# Editing an antibody against a peptidylprolyl isomerase

The starting design is an antibody Fv modelled against the surface loops of a fungal peptidylprolyl isomerase.

Target: MHFSTPLFLTLASVVSLAFAEVNIEVTKTVECTRKTQRGDTIEVHYRGTLAADGSEFDASYNRGKPLSFRVGQGMVIKGWDEGLLDMCVGEQRTLTIPPDFAYGDRGMPPVIPPKATLIFTTELMGIDGVKKDEL

Starting design: VH: QITLKESGPTLVKPTQTLTLTCTVSGFEVSEYILNWIRQPPGKALEWLGVIAWNDAKLYNAAFMSRLTITKDNSKNQVVLTMNNMDPVDTATYYCARQDFLPSSVALDYWGQGTLVTVSS VL: DIQMTQSPSSLSASVGDRVTITCKASQDIKDYLAWYQQKPGKAPKLLIYDADNRHTGVPDRFSGSGYGTDFTFTISSLQPEDIATYFCQQEYGEPWTFGQGTKLEIK

The two are predicted to dock like this:
């Protein structure tokens, strides 16, 4: 009777420092020459849902107008400032935004829970100061 | 120009219900989270509660049994109702706006406040 | 509840002085802290959010720093119009609590 003890190599857990990223899915492609860039004032329609349960927390459609803001300047969550660049007017994107690019560990109670991943469907309606014939 | 203005009675008797109205201009209550805060004389500010654009509400647990916050989008108003007032509830009451996109709880615009005295 | 201990309670300084005010949180609040200015008879005004970000239109002599439990608000060169009460608020967990304030006066 002979019993072999297998040598278990303990694989040290590699602590990954990879940060969660904004996932950008183009859901309607539009060809254009003038795309959004940092500092543009843009008009965006959106619908926001919680990834955990699919519940809607906000939508510009409920107010009957797009949101207007200057992109890339810290006026909105980081996931929007990154996810709405290089975008053509009429293009649609779904953004999946982890908490570090949204409202973080604190959330925005009672609307956004702590550590929430957010899903935004977005449509670029216009870039201020850019005429239709310049697109 | 963004403004918030608190209005309502300045004197309330013990046990009565306080109703304060915050009327805003330069933005819509349907797009923001609105806060109520108070400051008792000589003491720190106290957060009372919030109402969001979707009517979601959050109250400070210390006040939640007597506190109701409502809004009227058509009048661009937020209303604080606090039952069973006591002299310790004497304070300056403020409404304040919270921006939902760049900062989740920072109060970027405040009303000037209204002093409410609770006494016999 | 997260307690915010602010110091000093009052402060006198001369024009041109560097002014420092501190807030200490009773638990880790990361960088979720705001600073407000309130002049007598006026509405409070947001100066700093998320510990170190100046709100739009706030002069660059106002700054904030800190992470975790210890936070500092600085006026690099005091101006006469900076006479006010300054207070912090933690933005981490409800109820969102305030420091008791620091009354700043000119000598």
């Amino acid at each position: 009777m002979h019993f072999s003890t297998p040598l278990f190599l303990t694989l040290a857990s590699v602590v990954s420092l990879a940060f969660a990223e904004v996932n950008i899915e183009v859901t309607k492609t539009v060809e254009c020459t003038r795309k959004t860039q940092r500092g543009d004032t843009i008009e965006v329609h959106y619908r926001g849902t919680l990834a955990a349960d699919g519940s809607e927390f906000d939508a510009s459609y409920n107010r009957g107008k797009p949101l207007s803001f200057r992109v890339g300047q810290g006026m909105v969550i980081k996931g929007w400032d990154e996810g709405l660049l290089d975008m053509c007017v009429g293009e649609q994107r779904t953004l999946t935004i982890p908490p570090d690019f949204a409202y973080g560990d604190r959330g925005m109670p009672p609307v956004i829970p702590p550590k929430a991943t957010l899903i935004f469907t977005t449509e670029l309606m216009g870039i201020d100061g850019v005429k239709k014939d310049e697109l | 120009q963004i403004t918030l203005k608190e209005s309502g009675p300045t004197l309330v008797k013990p046990t009565q219900t306080l109703t304060l109205t915050c009327t805003v201009s330069g933005f819509e209550v349907s797009e923001y989270i609105l806060n109520w805060i108070r400051q008792p004389p000589g003491k720190a500010l106290e957060w009372l509660g919030v109402i969001a654009w979707n009517d979601a509400k959050l109250y400070n647990a210390a006040f939640m049994s007597r506190l109701t916050i409502t809004k009227d989008n058509s009048k661009n108003q937020v209303v604080l109702t606090m039952n069973n007032m006591d002299p310790v509830d004497t304070a300056t009451y403020y409404c304040a706006r919270q921006d939902f996109l760049p900062s989740s709880v920072a109060l970027d615009y405040w009303g000037q406040g209204t002093l409410v005295t609770v006494s016999s | 509840d997260i307690q915010m201990t602010q110091s000093p309670s009052s402060l006198s300084a001369s024009v041109g002085d560097r002014v420092t005010i501190t807030c200490k949180a009773s638990q880790d609040i990361k960088d979720y802290l705001a600073w407000y200015q309130q002049k007598p008879g006026k509405a409070p005004k947001l100066l700093i959010y998320d510990a170190d970000n100046r709100h739009t239109g706030v002069p660059d002599r106002f700054s904030g720093s800190g992470y975790g439990t210890d936070f500092t608000f600085t006026i690099s060169s005091l101006q006469p119009e900076d006479i006010a009460t300054y207070f912090c608020q933690q933005e981490y967990g409800e109820p969102w609590t305030f420091g008791q304030g620091t009354k700043l006066e000119i000598k």

Binder residues carry H: (heavy chain) or L: (light chain), target residues have no prefix, and numbering is sequential along each chain. CDR-H2 covers the hydrophobic stretch from Met108 to Val111, CDR-H3 reaches Leu67, Met75 and Val76, and the light chain forms salt bridges with Asp105 and Arg106. All structures and outcomes here are computed and would need testing in the laboratory.

## Round 1: H:Phe100Met

In CDR-H3, H:Phe100 rests against Met108. Does methionine here count as a gain in binding?

Prediction: No, it is about neutral. Methionine keeps the Met108 contact, so either hydrophobic side chain seems adequate. The parent sequence, meaning the best design so far, is unchanged.

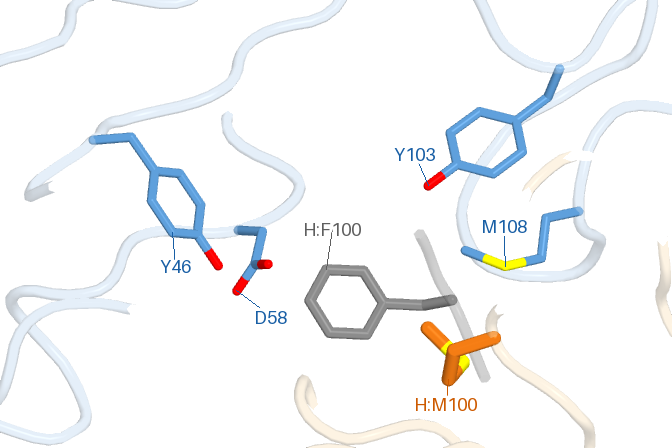
H:Phe100Met near Tyr46 and Met108, with the old side chain gray, the new orange and target residues blue. These views use one predicted model apiece and draw its polar contacts as dashes; the text goes by what most predictions agree on, which may be fewer bonds.

## Round 2: H:Phe100Leu, H:Ser104Arg, L:Glu91Asp

H:Phe100 touches Met108, while H:Ser104 grazes Arg106, the salt-bridge partner of L:Glu91 in CDR-L3. Would this variant bind better or worse?

Prediction: Worse than the parent sequence, which stays. The Met108 packing and that salt bridge disappear, and L:Trp96 leaves Pro109. Aspartate may be too short, and H:Arg104 brings a like charge near Arg106.

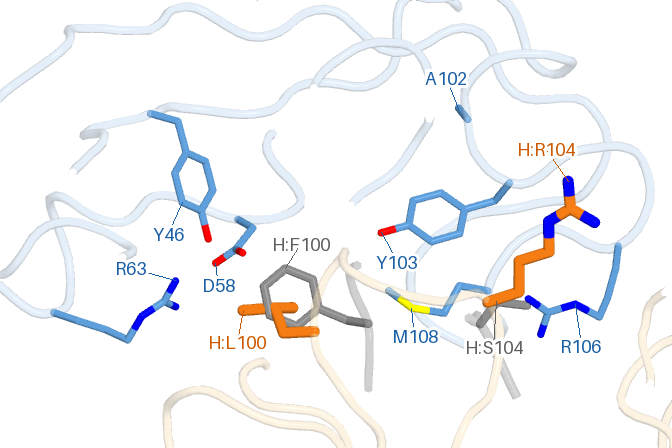
H:Phe100Leu and H:Ser104Arg near Arg106 and Met108.

## Round 3: H:Asp99Tyr, H:Pro102Tyr, L:Tyr92Ser

H:Asp99 has no stable contact, H:Pro102 lies against Met75, and L:Tyr92 brushes Arg106. Would you regret ordering this variant?

Prediction: Not really; binding is about unchanged. H:Tyr102 only skims Gly74, Val76 and Tyr103, and the other edits add no contacts. None is kept.

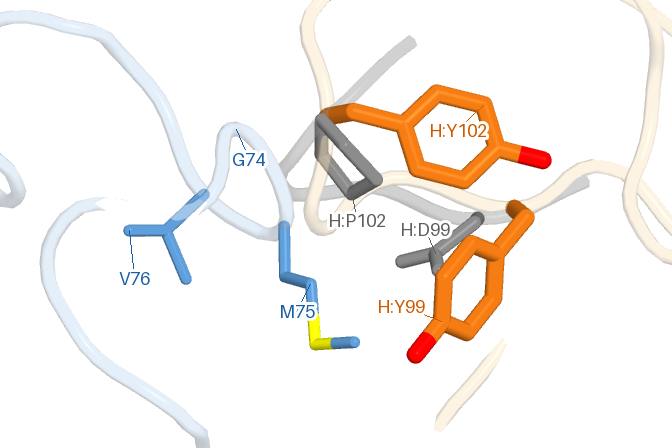
H:Pro102Tyr and H:Asp99Tyr with Gly74, Met75 and Val76.

## Round 4: L:Glu91Thr, L:Tyr92Leu

L:Glu91 pairs with the charge of Arg106, which L:Tyr92 hardly reaches. Do these edits impair binding?

Prediction: Not at all; it is enhanced, and both are carried forward. L:Thr91 hydrogen-bonds to Arg106 through backbone and side chain, while L:Leu92 remains peripheral. A compact polar residue may suit an arginine already paired with L:Asp50, though neither edit is tested alone.

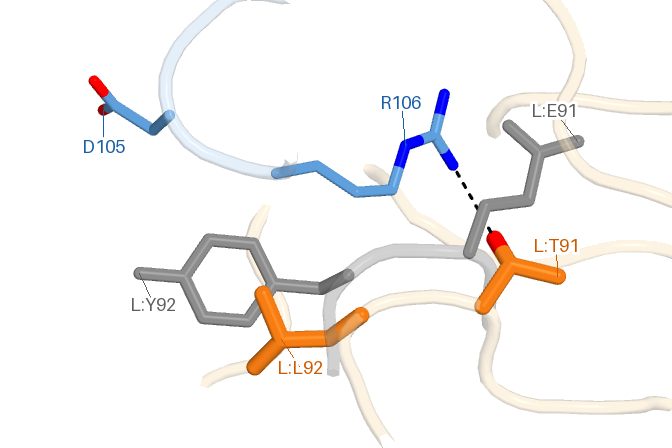
L:Glu91Thr and L:Tyr92Leu beside Asp105 and Arg106.

## Round 5: H:Ser103Met, H:Ser104Pro, L:Thr91Glu

Both serines lightly touch Arg106, to which L:Thr91 hydrogen-bonds. Which way does affinity move?

Prediction: Downward, so the edits are dropped. H:Met103 and H:Pro104 make only glancing contacts, and L:Glu91 restores its salt bridge. Losing threonine's hydrogen bonds is a plausible cause, consistent with round 4.

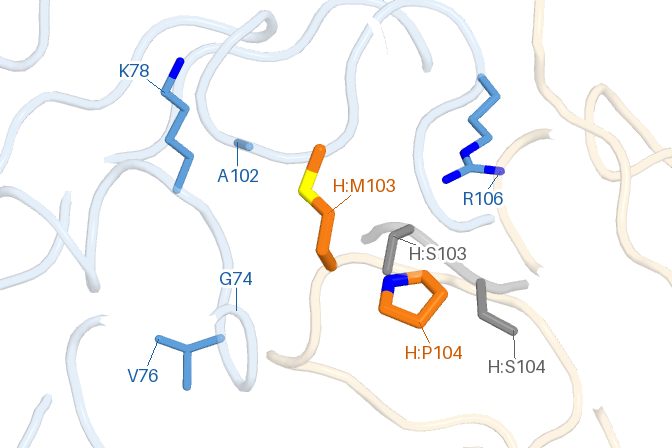
H:Ser103Met and H:Ser104Pro near Gly74, Val76 and Arg106.

## Round 6: H:Trp53Tyr, H:Leu101Pro, H:Ser103Met

In CDR-H2, H:Trp53 hydrogen-bonds to the Phe57 backbone and contacts Asp58, Met108 and Val111. H:Leu101 sits on Met75 and Val76, and H:Ser103 grazes Arg106. How would you characterise the combined effect?

Prediction: Favourable; binding improves, and all three edits join the parent sequence. The pose shifts. H:Pro101 nestles among Phe57, Tyr103, Met108, Val111 and Ile112, its backbone hydrogen-bonding to Tyr46. H:Met103 meets Leu67 and Met75, with a backbone hydrogen bond to Tyr103. H:Tyr53 keeps the Phe57 bond but releases Met108. Together, the edits appear to seat CDR-H3 in a hydrophobic pocket.

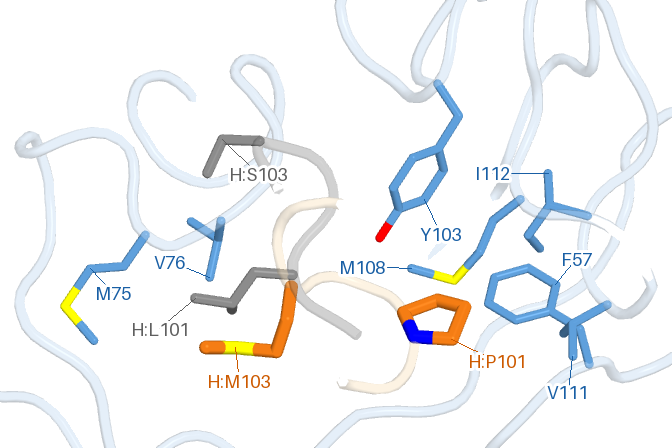
H:Leu101Pro and H:Ser103Met near Phe57, Met75 and Tyr103, with the old binder laid onto the new pose.

## Round 7: H:Glu31Tyr, H:Pro102Ser, H:Met103Ala

H:Glu31 in CDR-H1 touches Arg63. H:Pro102 now sits among Tyr46, Leu67, Val76, Ile77, Trp80 and Phe120, and H:Met103 covers Leu67 and Met75. Is this a gain-of-binding variant?

Prediction: No, it loses binding heavily and is discarded. The pose shifts, leaving H:Ser102 just brushing Gly74 and Met75. H:Ala103 moves to Tyr103 and Arg106, and H:Tyr31 adds Lys65. Serine and alanine probably offer the pocket too little nonpolar surface.

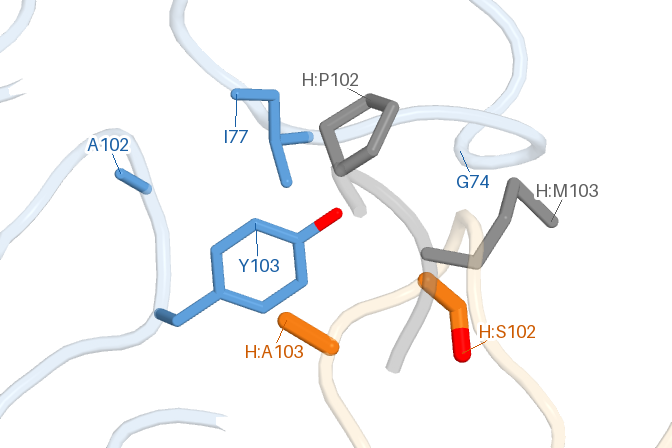
H:Pro102Ser and H:Met103Ala near Gly74, Ile77 and Tyr103, with the old binder laid onto the new pose.

## Round 8: L:Glu94Phe, L:Trp96Leu

In CDR-L3, L:Trp96 leans on Pro109, which L:Glu94 only skims. Would binding be better or worse?

Prediction: Worse than the parent sequence, which stands. L:Phe94 picks up Pro109, but L:Leu96 has no lasting contact. The new ring apparently cannot replace tryptophan's broad face against the proline.

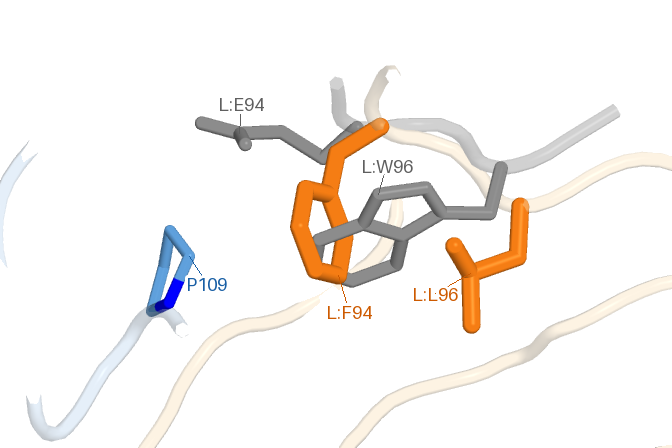
L:Glu94Phe and L:Trp96Leu with Pro109.

## Round 9: H:Met103Leu

H:Met103 contacts Leu67 and Met75, and its backbone bonds to Tyr103. Would you regret ordering leucine here?

Prediction: Probably; binding gets far worse, so methionine stays. Leucine touches Met75, Val76 and Ile77 but loses Leu67 and the hydrogen bond, while H:Pro102 leaves Phe120. A branched side chain may unseat the loop where flexible methionine fits.

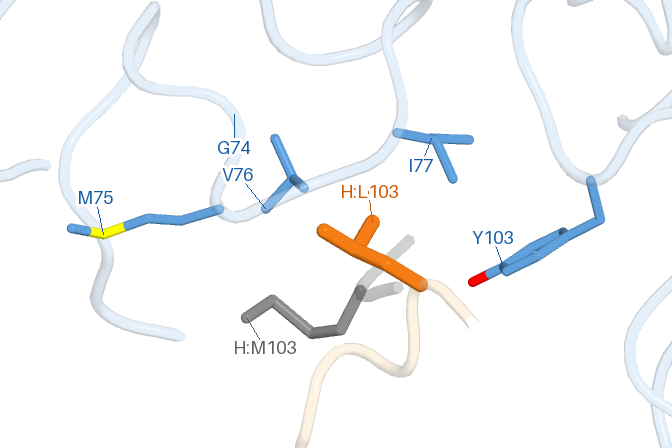
H:Met103Leu near Met75, Val76 and Ile77, with the old binder laid onto the new pose.

## Round 10: H:Tyr53Trp

H:Tyr53 bonds to the Phe57 backbone and lies against Asp58 and Val111. Does restoring tryptophan impair binding?

Prediction: Yes, severely, so tyrosine stays. Tryptophan retains those contacts and regains Met108, but H:Pro101 loses Tyr46 and Phe57. The larger ring likely keeps CDR-H3 from settling, so a local gain can cost contacts elsewhere.

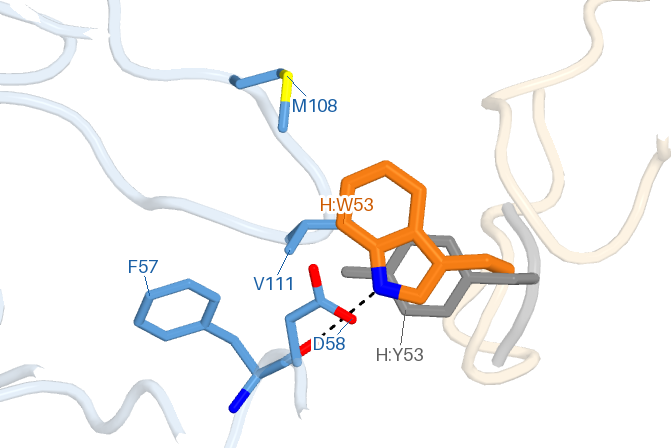
H:Tyr53Trp among Phe57, Asp58, Met108 and Val111.

## Round 11: H:Pro101Gly, H:Met103Ser

H:Pro101 occupies the pocket beside Phe57, and H:Met103 spans Leu67 and Met75. In which direction does affinity go?

Prediction: Sharply downward, and neither edit is kept. The pose shifts, both new residues scarcely reach the target, and H:Pro102 leaves Tyr46. Lost hydrophobic bulk and a floppier backbone could both contribute.

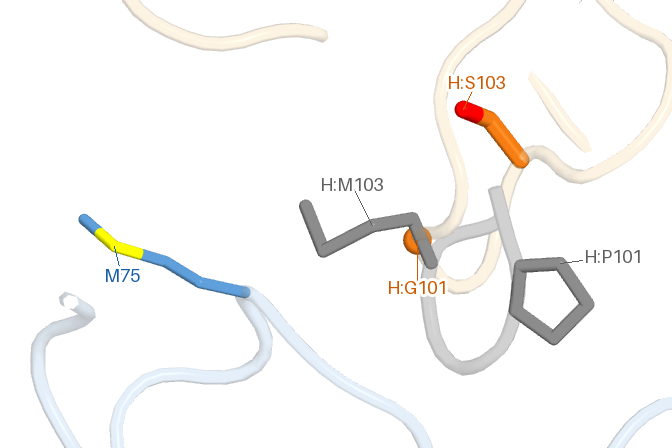
H:Pro101Gly and H:Met103Ser with Met75, the old binder laid onto the new pose.

## Round 12: H:Ser104Pro

H:Ser104 now shares a backbone-to-backbone hydrogen bond with Met75. How would you describe proline's effect?

Prediction: Favourable; binding improves, and the edit is carried forward. Proline gives up that bond and presses against Met75, taking over from H:Met103. Its ring may also stiffen the seated loop. In round 5 it came with other edits, before the pose shifted, and only grazed Arg106.

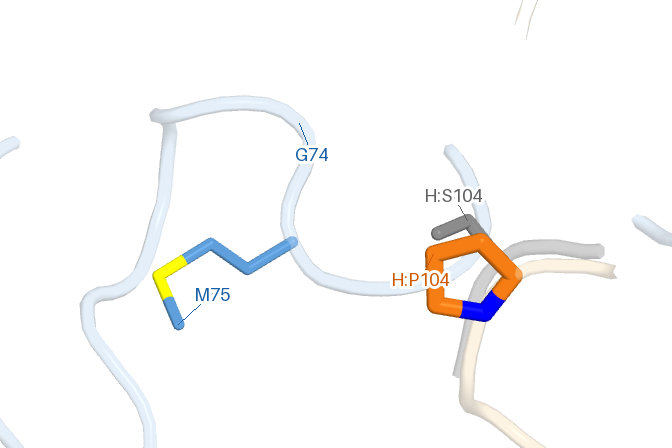
H:Ser104Pro beside Gly74 and Met75.

## Round 13: H:Pro102Leu, H:Met103Val, L:Leu92Glu

H:Pro102 fills the pocket, its backbone bonding to Ile77 and Tyr103. H:Met103 touches Leu67, and L:Leu92 now rests on Arg106. Does this variant gain binding?

Prediction: No, it loses a great deal and is dropped. H:Leu102 keeps the backbone bonds but loses Tyr46 and Leu67, H:Val103 meets only Val76, and L:Glu92 hardly reaches Arg106. H:Pro101 loses contacts too, suggesting that shape matters beyond hydrophobicity.

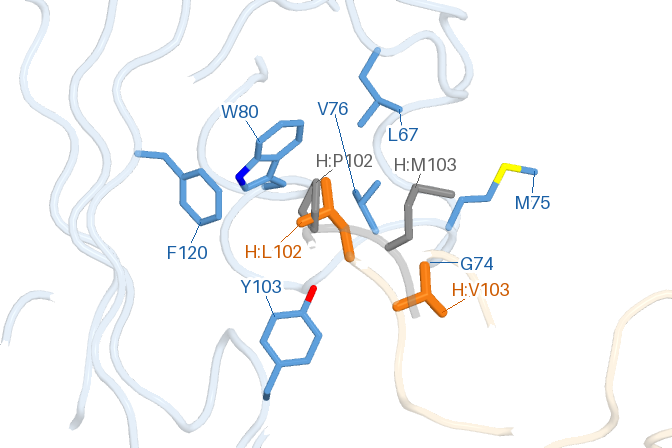
H:Pro102Leu and H:Met103Val near Leu67, Val76, Trp80 and Phe120.

## Round 14: H:Ala56Leu

H:Ala56 in CDR-H2 touches Pro110. Would leucine bind better or worse?

Prediction: Neither; about the same, so alanine stays. Leucine reaches Val111 as well, and the contacts do not explain why this brings no gain.

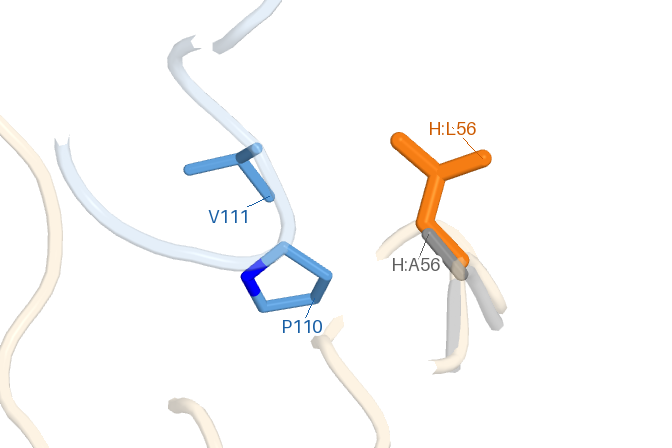
H:Ala56Leu beside Pro110 and Val111.

## The resulting design

The best design comes from round 12 and is predicted to bind far better than the start, with a confidently modelled interface. It carries H:Trp53Tyr, H:Leu101Pro, H:Ser103Met, H:Ser104Pro, L:Glu91Thr and L:Tyr92Leu.

Final design: VH: QITLKESGPTLVKPTQTLTLTCTVSGFEVSEYILNWIRQPPGKALEWLGVIAYNDAKLYNAAFMSRLTITKDNSKNQVVLTMNNMDPVDTATYYCARQDFPPMPVALDYWGQGTLVTVSS VL: DIQMTQSPSSLSASVGDRVTITCKASQDIKDYLAWYQQKPGKAPKLLIYDADNRHTGVPDRFSGSGYGTDFTFTISSLQPEDIATYFCQQTLGEPWTFGQGTKLEIK

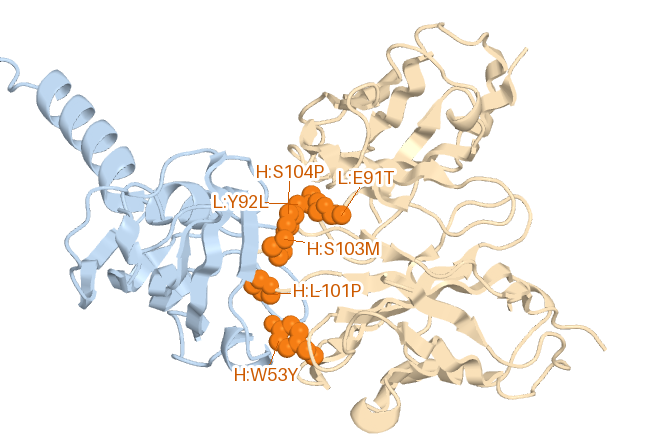
The final complex, with the target pale blue, the binder pale orange and changed side chains as orange spheres.

The predictions favour a rigid, hydrophobic CDR-H3 tip. H:Pro101 and H:Pro102 fill the aromatic pocket while their backbones hydrogen-bond to Tyr46, Ile77 and Tyr103. Unbranched H:Met103 reaches Leu67, and H:Pro104 covers Met75. Around this core they favour tyrosine over tryptophan at H:53 and, on evidence from combined edits, small polar L:Thr91 beside Arg106 and tryptophan at L:96. They disfavour leucine at H:103 and combinations that replace the seated prolines with glycine, serine or leucine, even when new contacts appear at the rim.